Interviewer: Which surface of the target does this antibody Fv cover? The target is a DNA-binding helix-turn-helix protein from Neisseria, possibly a single domain of it.

Target sequence: MDNSFELSSKLLGERLKKIRTDNGYSREQLSELFGISRASIQNYENGERSPNADYLVQFYKHFGINLHWLLTGNKAAKFQDFIDSVSSPREEVLLHLARQMDSRTLNHLIDFLMDVYAKK

Starting design: VH: EVQLVESGGGLVQPGKSLKLSCEASGFTFSRRFMHWVRQAPGRGLESVAYINMDGDVKKYADAVKGRFTVSRDNAKNLLFLQMNILKSEDTAMYYCARGNQILDYWGQGTMVTVSS VL: DIQMTQSPSSLPASLGDRVTINCQASQDILSGLNWYQQKPGKAPKLLIYYTDNLEDGVPSRFSGSGSGRDSSFTISSLESEDIGSYYCQQGYLLLSTFGPGTKLEIK

Co-folded model of the target and the binder:
């Protein structure tokens, strides 16, 4: 069980690092932009710690990268359509609840949704 | 139902300024990255600028850096391109496009002609 | 900066032909490659996203493939409405880059 999380964190970390470096950002620059310590960014990139939801949200807001692909390696769908389609009562409730969550709770919700989406 | 309508193009002399607008409807504008893409007559597509959802991340093509400014008004569903110190090389059709990685909807464009 | 190339630059073809357009990025773009069609006098239209995903409403005769730096776009059987220019685009870096385009003409 713990080996699957370590392997997932390693591959995720490698993708995070590649996107940052290919876009020409240092860890110091992202630390300043996101308000997250350089050490945390390094730990995320090296796979020593999974990034929290706050980092993932800021990463998406800055780079606009498909978060489903970032987290799973699977490019099956356009993630931006999911975010953009807040027109149903159920979607409005979901977004409202997500905005009230702390980072840990939101991170668990994101993991659940990504798992469901990847099985499509 | 998604619509992007550009305006503000026209004929302008070199060195002058022009401000383009794009009015968005049919989607939640404040949750989408936006792009300006231009096409000189008979030429290919060239990215000009993009702006993230909150307007705090902006990127520009080298050819327009320091002269053009992208901005957005999420309350009014408007995207802007302020073009200063216009050059003949800026003559192009200017498109408003939705997205950053994928530009999934495009307006019909507004023509900017920079000529003496 | 990612440079994008496309070949051929001009492609005359007959109705019913299988048509292939190639695109190459100057570096790996992690399948962040999209294809657009621009008919004469019209705005570009998204056809293919993330290398091989067909946009909703796009006919199944259109397809994409590729890996790493190299991608291709195929029309399995050319129809008269397919006349226009085709562009690949990298959507990997913050500011995207387009290929120079391929003008598809019916003989």
């Amino acid at each position: 069980m713990d080996n699957s999380f370590e392997l997932s964190s390693k591959l995720l970390g490698e993708r995070l690092k590649k996107i940052r470096t290919d876009n020409g950002y240092s860890r110091e620059q992202l630390s300043e932009l996101f308000g997250i310590s350089r050490a945390s960014i390094q730990n995320y990139e090296n796979g020593e710690r999974s990034p929290n939801a706050d980092y993932l949200v800021q990463f998406y807001k800055h780079f606009g990268i498909n978060l489903h692909w970032l987290l799973t390696g699977n490019k099956a769908a356009k993630f931006q359509d999911f975010i953009d389609s807040v027109s149903s009562p159920r979607e409005e409730v979901l977004l409202h609840l997500a905005r009230q969550m702390d980072s840990r709770t939101l991170n668990h919700l994101i993991d659940f949704l990504m798992d469901v989406y990847a099985k499509k | 139902e998604v619509q992007l309508v550009e305006s503000g193009g026209g004929l302008v002399q070199p060195g002058k300024s022009l401000k383009l607008s794009c009015e968005a409807s049919g989607f939640t504008f404040s949750r989408r990255f936006m792009h300006w893409v231009r096409q000189a007559p008979g030429r290919g597509l060239e990215s000009v600028a993009y702006i993230n959802m909150d307007g705090d991340v902006k990127k520009y093509a080298d050819a327009v850096k320091g002269r053009f400014t992208v901005s957005r008004d999420n309350a009014k569903n408007l995207l802007f391109l302020q073009m200063n110190i216009l050059k003949s090389e800026d003559t192009a059709m200017y498109y408003c496009a939705r997205g950053n990685q994928i530009l999934d909807y495009w307006g019909q464009g507004t023509m900017v002609t920079v000529s003496s | 900066d990612i440079q994008m190339t496309q070949s051929p630059s001009s492609l005359p073809a007959s109705l019913g032909d299988r048509v292939t357009i190639n695109c190459q990025a100057s570096q790996d773009i992690l399948s962040g490659l999209n294809w657009y069609q621009q008919k004469p006098g019209k705005a570009p239209k998204l056809l293919i996203y993330y290398t091989d995903n067909l946009e909703d409403g796009v006919p199944s005769r259109f397809s994409g493939s590729g890996s790493g730096r190299d991608s291709s776009f195929t029309i399995s059987s050319l129809e008269s409405e397919d006349i226009g220019s085709y562009y690949c685009q990298q959507g990997y870096l913050l500011l995207s880059t387009f290929g120079p385009g391929t003008k598809l003409e019916i003989k």

Designer: It covers several helices and nearby loops. The heavy chain lies over target Tyr60 to Asn66 and Lys78 to Asp84, while the light chain reaches target Lys18, Asp22, Trp69 and Lys75. Numbering runs sequentially along each chain. All structures and binding effects here are computed predictions, not measurements.

Interviewer: Would replacing light Ser31 with Asp and light Tyr92 with Lys improve the starting design?

Designer: No, the prediction is a large setback. Light Tyr92 originally rests against target Asp22 and hydrogen-bonds to it, while light Ser31 grazes target Lys75. The candidate has no reliable pose, and neither replacement can be blamed alone.

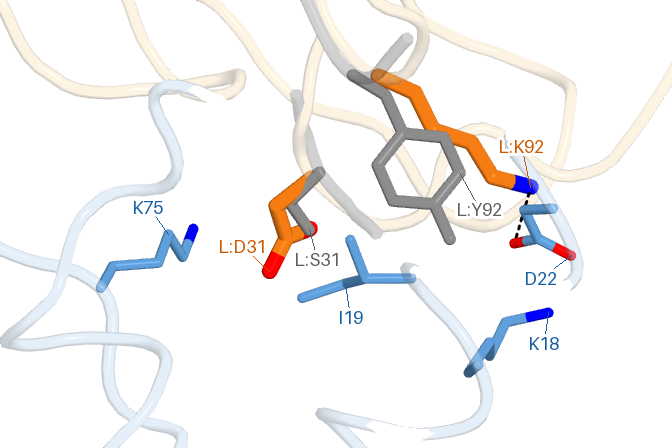
Light Tyr92 to Lys and Ser31 to Asp, with old side chains gray, new ones orange, and target Lys18, Ile19, Asp22 and Lys75 blue. Here and below, any dashes link polar atoms that lie close in one sampled model; the text follows the consensus of the predictions, so the two can differ.

Interviewer: Is heavy Phe33 to His bad news for binding?

Designer: Yes, predicted binding suffers. This CDR-H1 phenylalanine lies against target Tyr60, Lys61 and Gly64. A smaller, more polar ring may suit that patch less well, but there is no dependable pose to check.

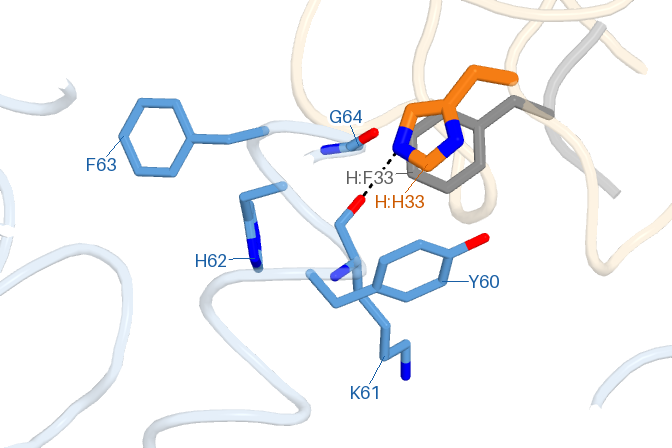
Heavy Phe33 to His beside target Tyr60 through Gly64.

Interviewer: With light Ser31 to Leu, does the binder become less sticky?

Designer: No, it is predicted to become stickier, making this the best design so far. Where serine only brushes target Lys75, leucine extends from CDR-L1 to target Trp69, probably burying more nonpolar surface. Heavy Arg31 and Arg32 also gain hydrogen bonds to the target backbone.

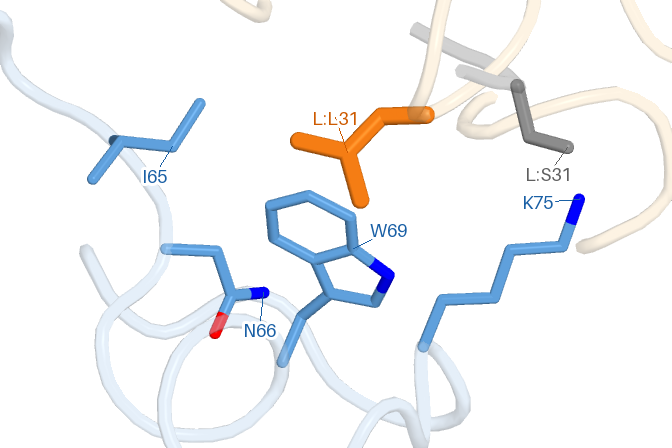
Light Ser31 to Leu near target Ile65, Asn66, Trp69 and Lys75.

Interviewer: In which direction do heavy Met53 to Tyr, heavy Asp56 to Thr and light Leu93 to Ile push binding?

Designer: Upward in the prediction, so all three carry forward. In heavy CDR-H2, Tyr53 keeps methionine's contacts with target Tyr60 and Lys61, and Thr56 meets that lysine where aspartate has no stable contact. Light Ile93, like leucine, touches target Asp22 and Asn23, though light Leu94 loses contacts. Fuller packing around the lysine may help, but no single replacement can take the credit.

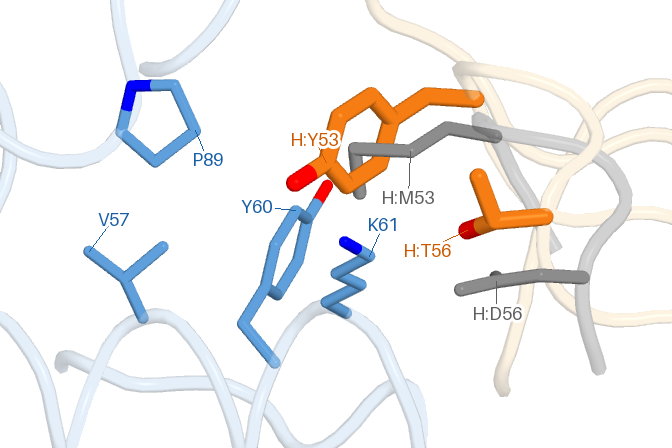
Heavy Met53 to Tyr and Asp56 to Thr near target Val57, Tyr60 and Lys61.

Interviewer: After light Leu31 to Phe and light Tyr92 to Asp, does binding go down?

Designer: Yes, modelled binding falls. Light Phe31 keeps target Trp69 and adds Asn66 and Lys75. However, light Asp92 in CDR-L3 gives up tyrosine's packing on target Ile19, Asp22 and Ile65, along with its hydrogen bond to Asp22. That loss plausibly outweighs the additions.

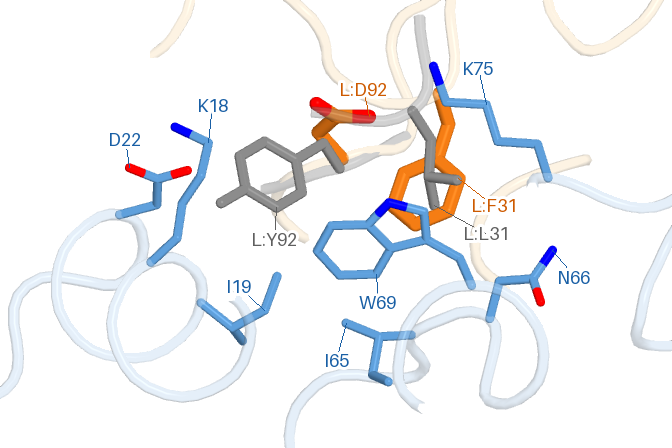
Light Leu31 to Phe and Tyr92 to Asp with target Ile19, Asp22, Ile65, Trp69 and Lys75.

Interviewer: Would a candidate with heavy Arg31 to Ser and heavy Gly99 to Leu improve on the best design so far?

Designer: No, it is a lateral change in the prediction and is not kept. Serine loses arginine's hydrogen bonds to the backbone of target Ile83, Val86 and Ser87, which suggests they add little. Heavy position 99 only skims target Gln80 either way.

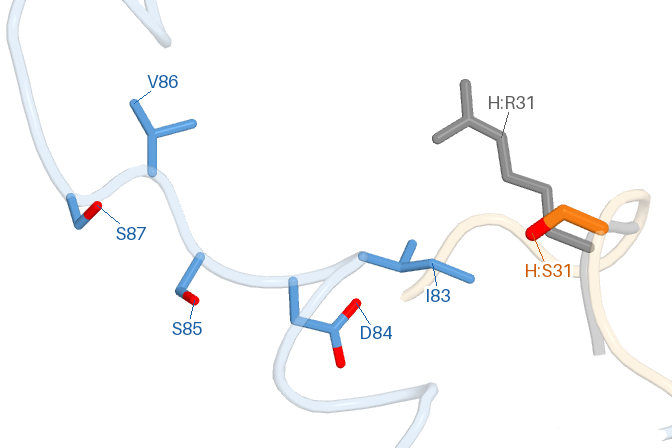
Heavy Arg31 to Ser beside target Ile83 through Ser87.

Interviewer: Is pairing heavy Phe33 to His with heavy Tyr53 to Met bad news?

Designer: Yes, predicted binding suffers badly. Both new residues still touch target Tyr60 and Lys61, but histidine misses target Gly64, and heavy Thr56 loses the lysine. Since this histidine is also unfavorable alone, it probably accounts for part of the drop.

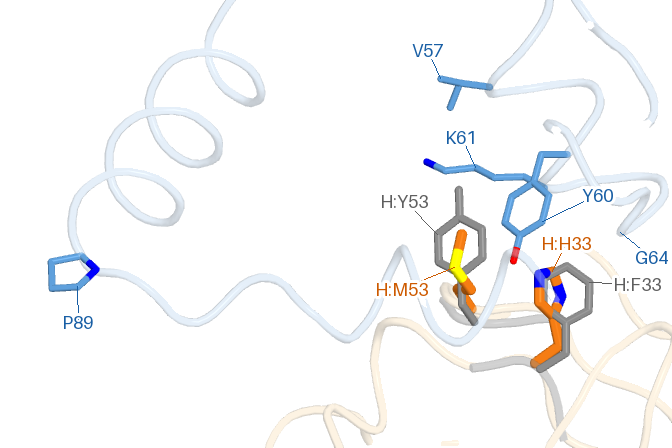
Heavy Phe33 to His and Tyr53 to Met near target Tyr60, Lys61 and Gly64.

Interviewer: Do heavy Arg31 to Thr, heavy Arg32 to Tyr and light Tyr92 to Arg make the binder less sticky?

Designer: Yes, it is expected to be much less sticky. Heavy Thr31 shifts its hydrogen bonding to target Gln80, and heavy Tyr32 trades a salt bridge with target Asp84 for a hydrogen bond and packing. Light Arg92 forms a salt bridge with target Asp22, but loses the ring's packing and brings positive charge close to target Lys18. Any of these could contribute.

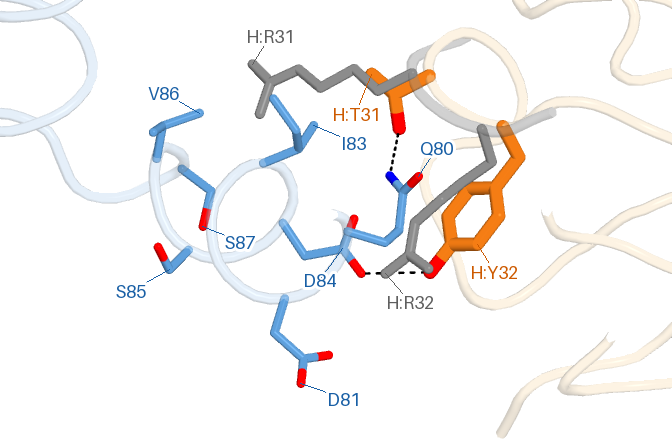
Heavy Arg31 to Thr and Arg32 to Tyr near target Gln80, Asp81, Ile83 and Asp84.

Interviewer: Which way does light Leu95 to Pro push binding?

Designer: Nowhere much; predicted binding stays put, and leucine remains. Neither residue makes lasting contact with the target from this CDR-L3 position.

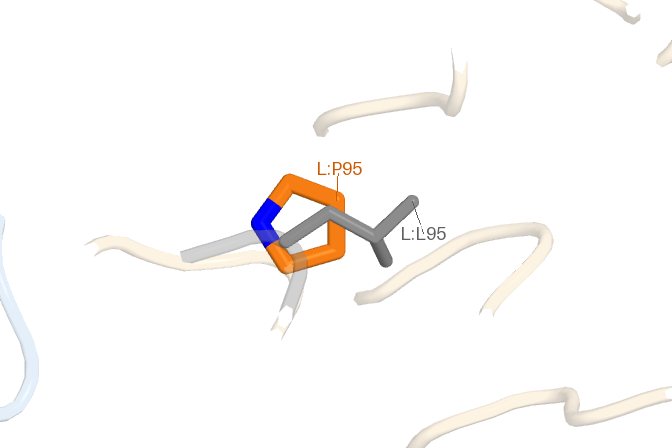
Light Leu95 to Pro, with no target residue close enough to show.

Interviewer: Does binding fall after heavy Phe27 to Val, heavy Asn100 to Ser and light Leu30 to Ile?

Designer: No, computed binding stays about level, and none is adopted. Heavy Ser100 preserves the hydrogen bond to the backbone of target Gly64, and light Ile30 still leans on target Lys18 and Trp69. Heavy Val27 gives up only a glancing contact with target Asp84.

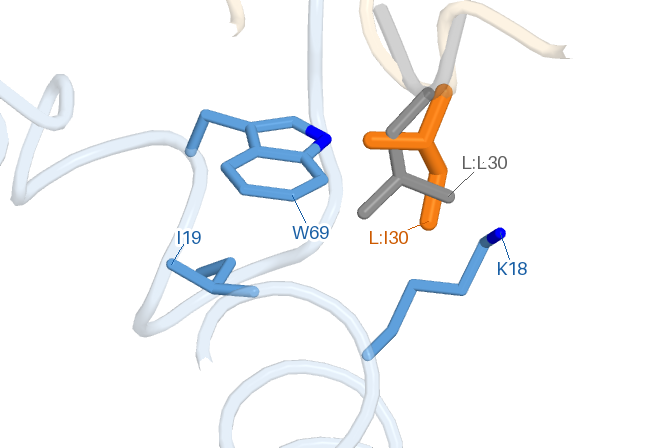
Light Leu30 to Ile near target Lys18, Ile19 and Trp69.

Interviewer: Would light Tyr50 to Leu be an improvement?

Designer: No, it is a predicted setback. Leucine in CDR-L2 still touches target Lys75 but cannot make tyrosine's hydrogen bond to target Asn66. New salt bridges elsewhere, to target Lys61 and Lys75, apparently do not compensate.

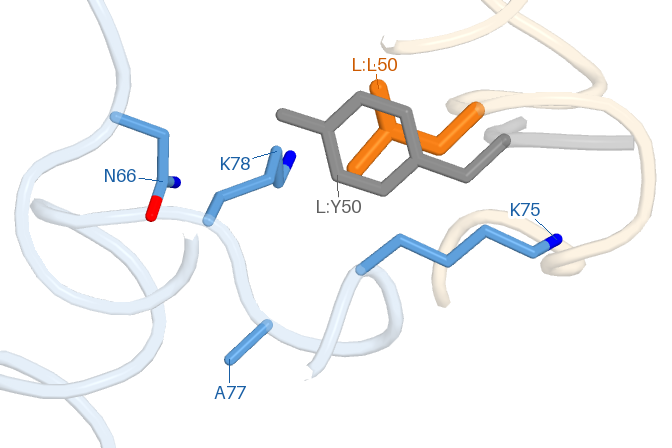
Light Tyr50 to Leu near target Asn66, Lys75, Ala77 and Lys78.

Interviewer: Are heavy Phe33 to Gly and light Leu94 to Ala bad news together?

Designer: Yes, modelled binding drops sharply. Glycine has no side chain to cover target Tyr60, Lys61 and Gly64, while alanine loses only faint contacts with target Phe63 and Gly64. The missing ring is the likelier cause, although light Leu31 also slips off target Trp69.

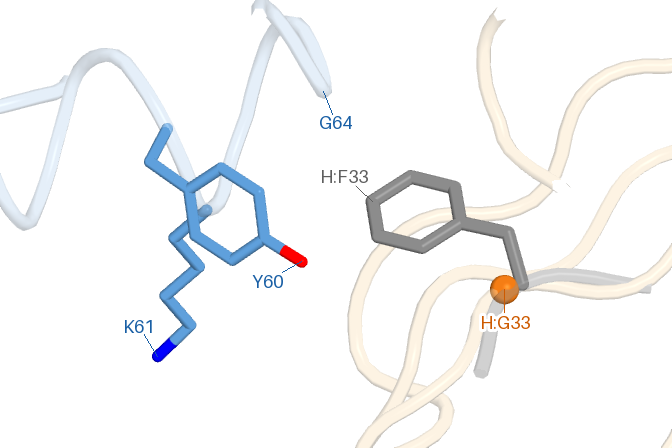
Heavy Phe33 to Gly beside target Tyr60, Lys61 and Gly64.

Interviewer: With heavy Asn52 to His, is the binder less sticky?

Designer: Yes, far less sticky in the prediction. Asparagine hydrogen-bonds to the backbone of target Lys61, whereas histidine merely rests against that residue. Heavy Tyr53 and Thr56 both lose the lysine too, suggesting that the bulkier ring upsets the fit of CDR-H2.

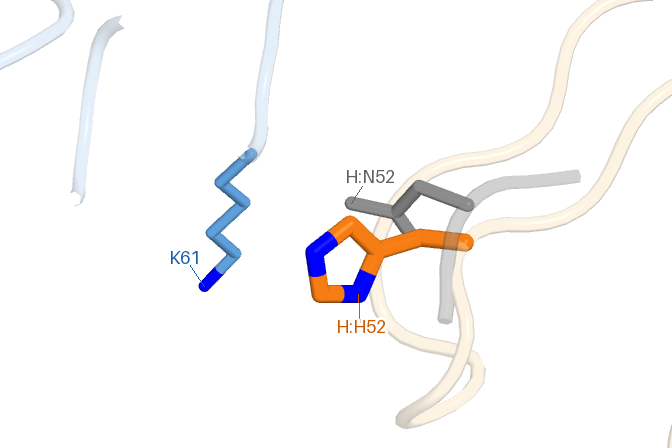
Heavy Asn52 to His beside target Lys61.

Interviewer: Where does heavy Tyr53 to Arg take binding?

Designer: Steeply downward, by the prediction. Arginine leaves target Tyr60 and Lys61 and scarcely reaches Gln80, while heavy Asn52 and Thr56 lose their hold on the lysine. Methionine and tyrosine both pack here, so a positive charge beside that lysine may be the problem.

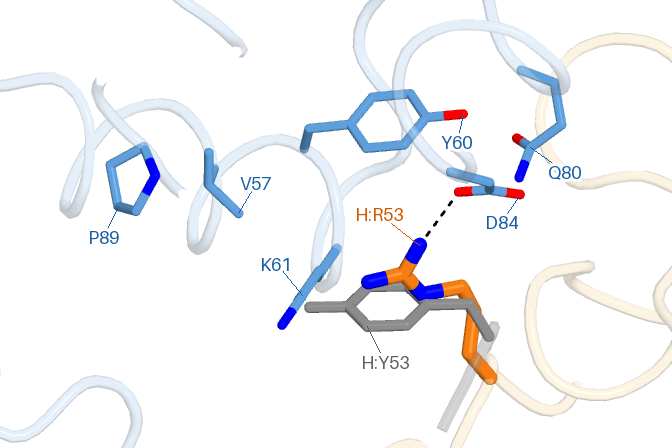
Heavy Tyr53 to Arg with target Tyr60, Lys61 and Gln80.

Interviewer: After heavy Asp54 to Thr, heavy Gly99 to Thr and light Leu30 to Asn, does binding go down?

Designer: Yes, predicted binding goes far down, and no trustworthy pose emerges. Beforehand, the two heavy positions hardly meet the target, while light Leu30 lies against target Lys18 and Trp69. Polar asparagine may suit that patch poorly, but the cause is uncertain.

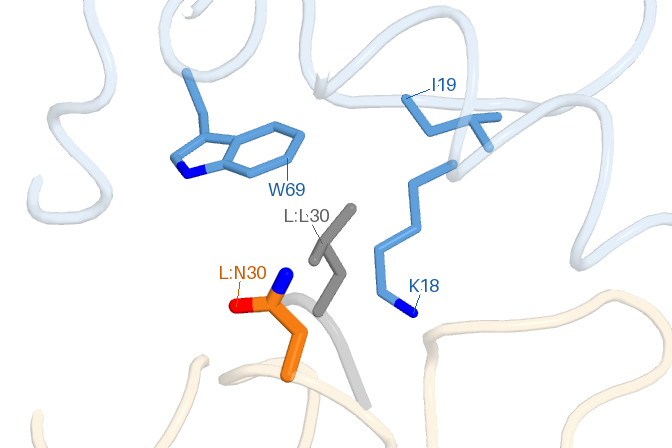
Light Leu30 to Asn, laid onto the earlier design's pose, near target Lys18, Ile19 and Trp69.

Interviewer: Would heavy Arg31 to Asn improve on the best design so far?

Designer: No, the computed change is lateral, so arginine stays. Asparagine keeps hydrogen bonds to the backbone of target Ile83 and Val86 but loses Ser87. As with serine, the position seems tolerant.

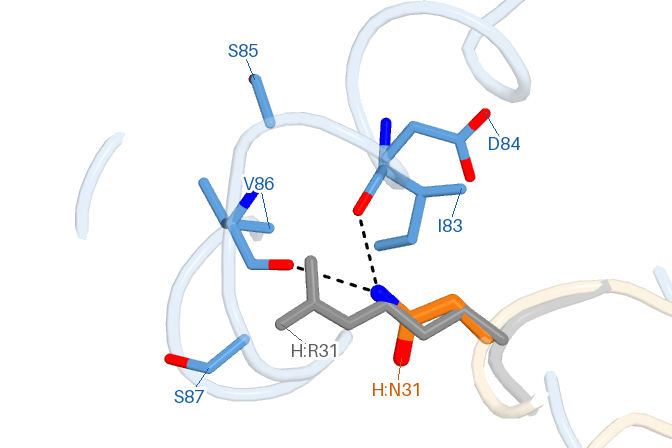
Heavy Arg31 to Asn beside target Ile83 through Ser87.

Interviewer: Is combining heavy Ile102 to Phe with light Leu30 to Pro bad news?

Designer: No, it is good news: predicted binding rises, and both are kept. Heavy Phe102 in CDR-H3 retains target Lys78 and adds packing and a backbone hydrogen bond with target Gln80. Light Pro30 preserves the contacts with target Lys18 and Trp69. Elsewhere, heavy Asn100 gains a hydrogen bond to target Tyr60, while heavy Gln101 loses one to target Asn66. The broader ring or a stiffer light loop could help, but their effects are not separated.

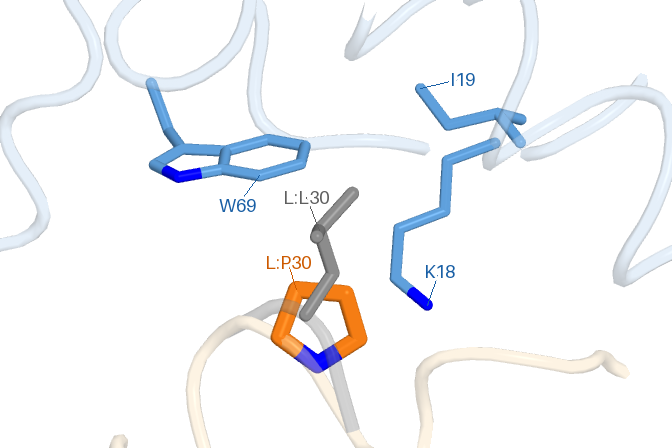
Light Leu30 to Pro near target Lys18, Ile19 and Trp69.

Interviewer: Which design is best overall?

Designer: That last candidate, which has a confidently modelled interface and is predicted to bind far better than the start. It carries heavy Tyr53, Thr56 and Phe102 with light Pro30, Leu31 and Ile93.

Final design: VH: EVQLVESGGGLVQPGKSLKLSCEASGFTFSRRFMHWVRQAPGRGLESVAYINYDGTVKKYADAVKGRFTVSRDNAKNLLFLQMNILKSEDTAMYYCARGNQFLDYWGQGTMVTVSS VL: DIQMTQSPSSLPASLGDRVTINCQASQDIPLGLNWYQQKPGKAPKLLIYYTDNLEDGVPSRFSGSGSGRDSSFTISSLESEDIGSYYCQQGYILLSTFGPGTKLEIK

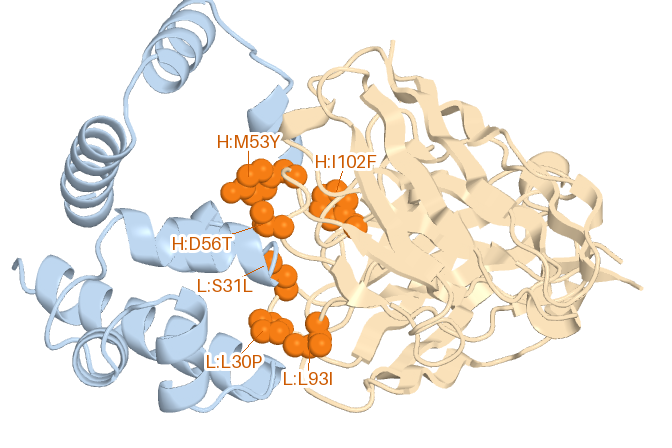
The final complex, with the target pale blue, the binder pale orange and side chains that differ from the start as orange spheres.

Interviewer: So what does this target want from a binder?

Designer: Around target Tyr60, Lys61 and Gly64, the predictions favor phenylalanine at heavy 33, a compact hydrogen-bonding asparagine at heavy 52, and uncharged packing from heavy Tyr53 and Thr56. Over target Trp69, they favor leucine at light 31 and a nonpolar residue at light 30. They also favor tyrosines at light 50 and 92, which hydrogen-bond to target Asn66 and Asp22, and heavy Phe102 against target Lys78 and Gln80. The evidence for light 30 and 92 and heavy 56 and 102 comes only from combined replacements.

Heavy 31 and light 95 appear tolerant. The predictions argue against a smaller or more polar residue at heavy 33, histidine at heavy 52, arginine at heavy 53, leucine at light 50, and probably any charge at light 92.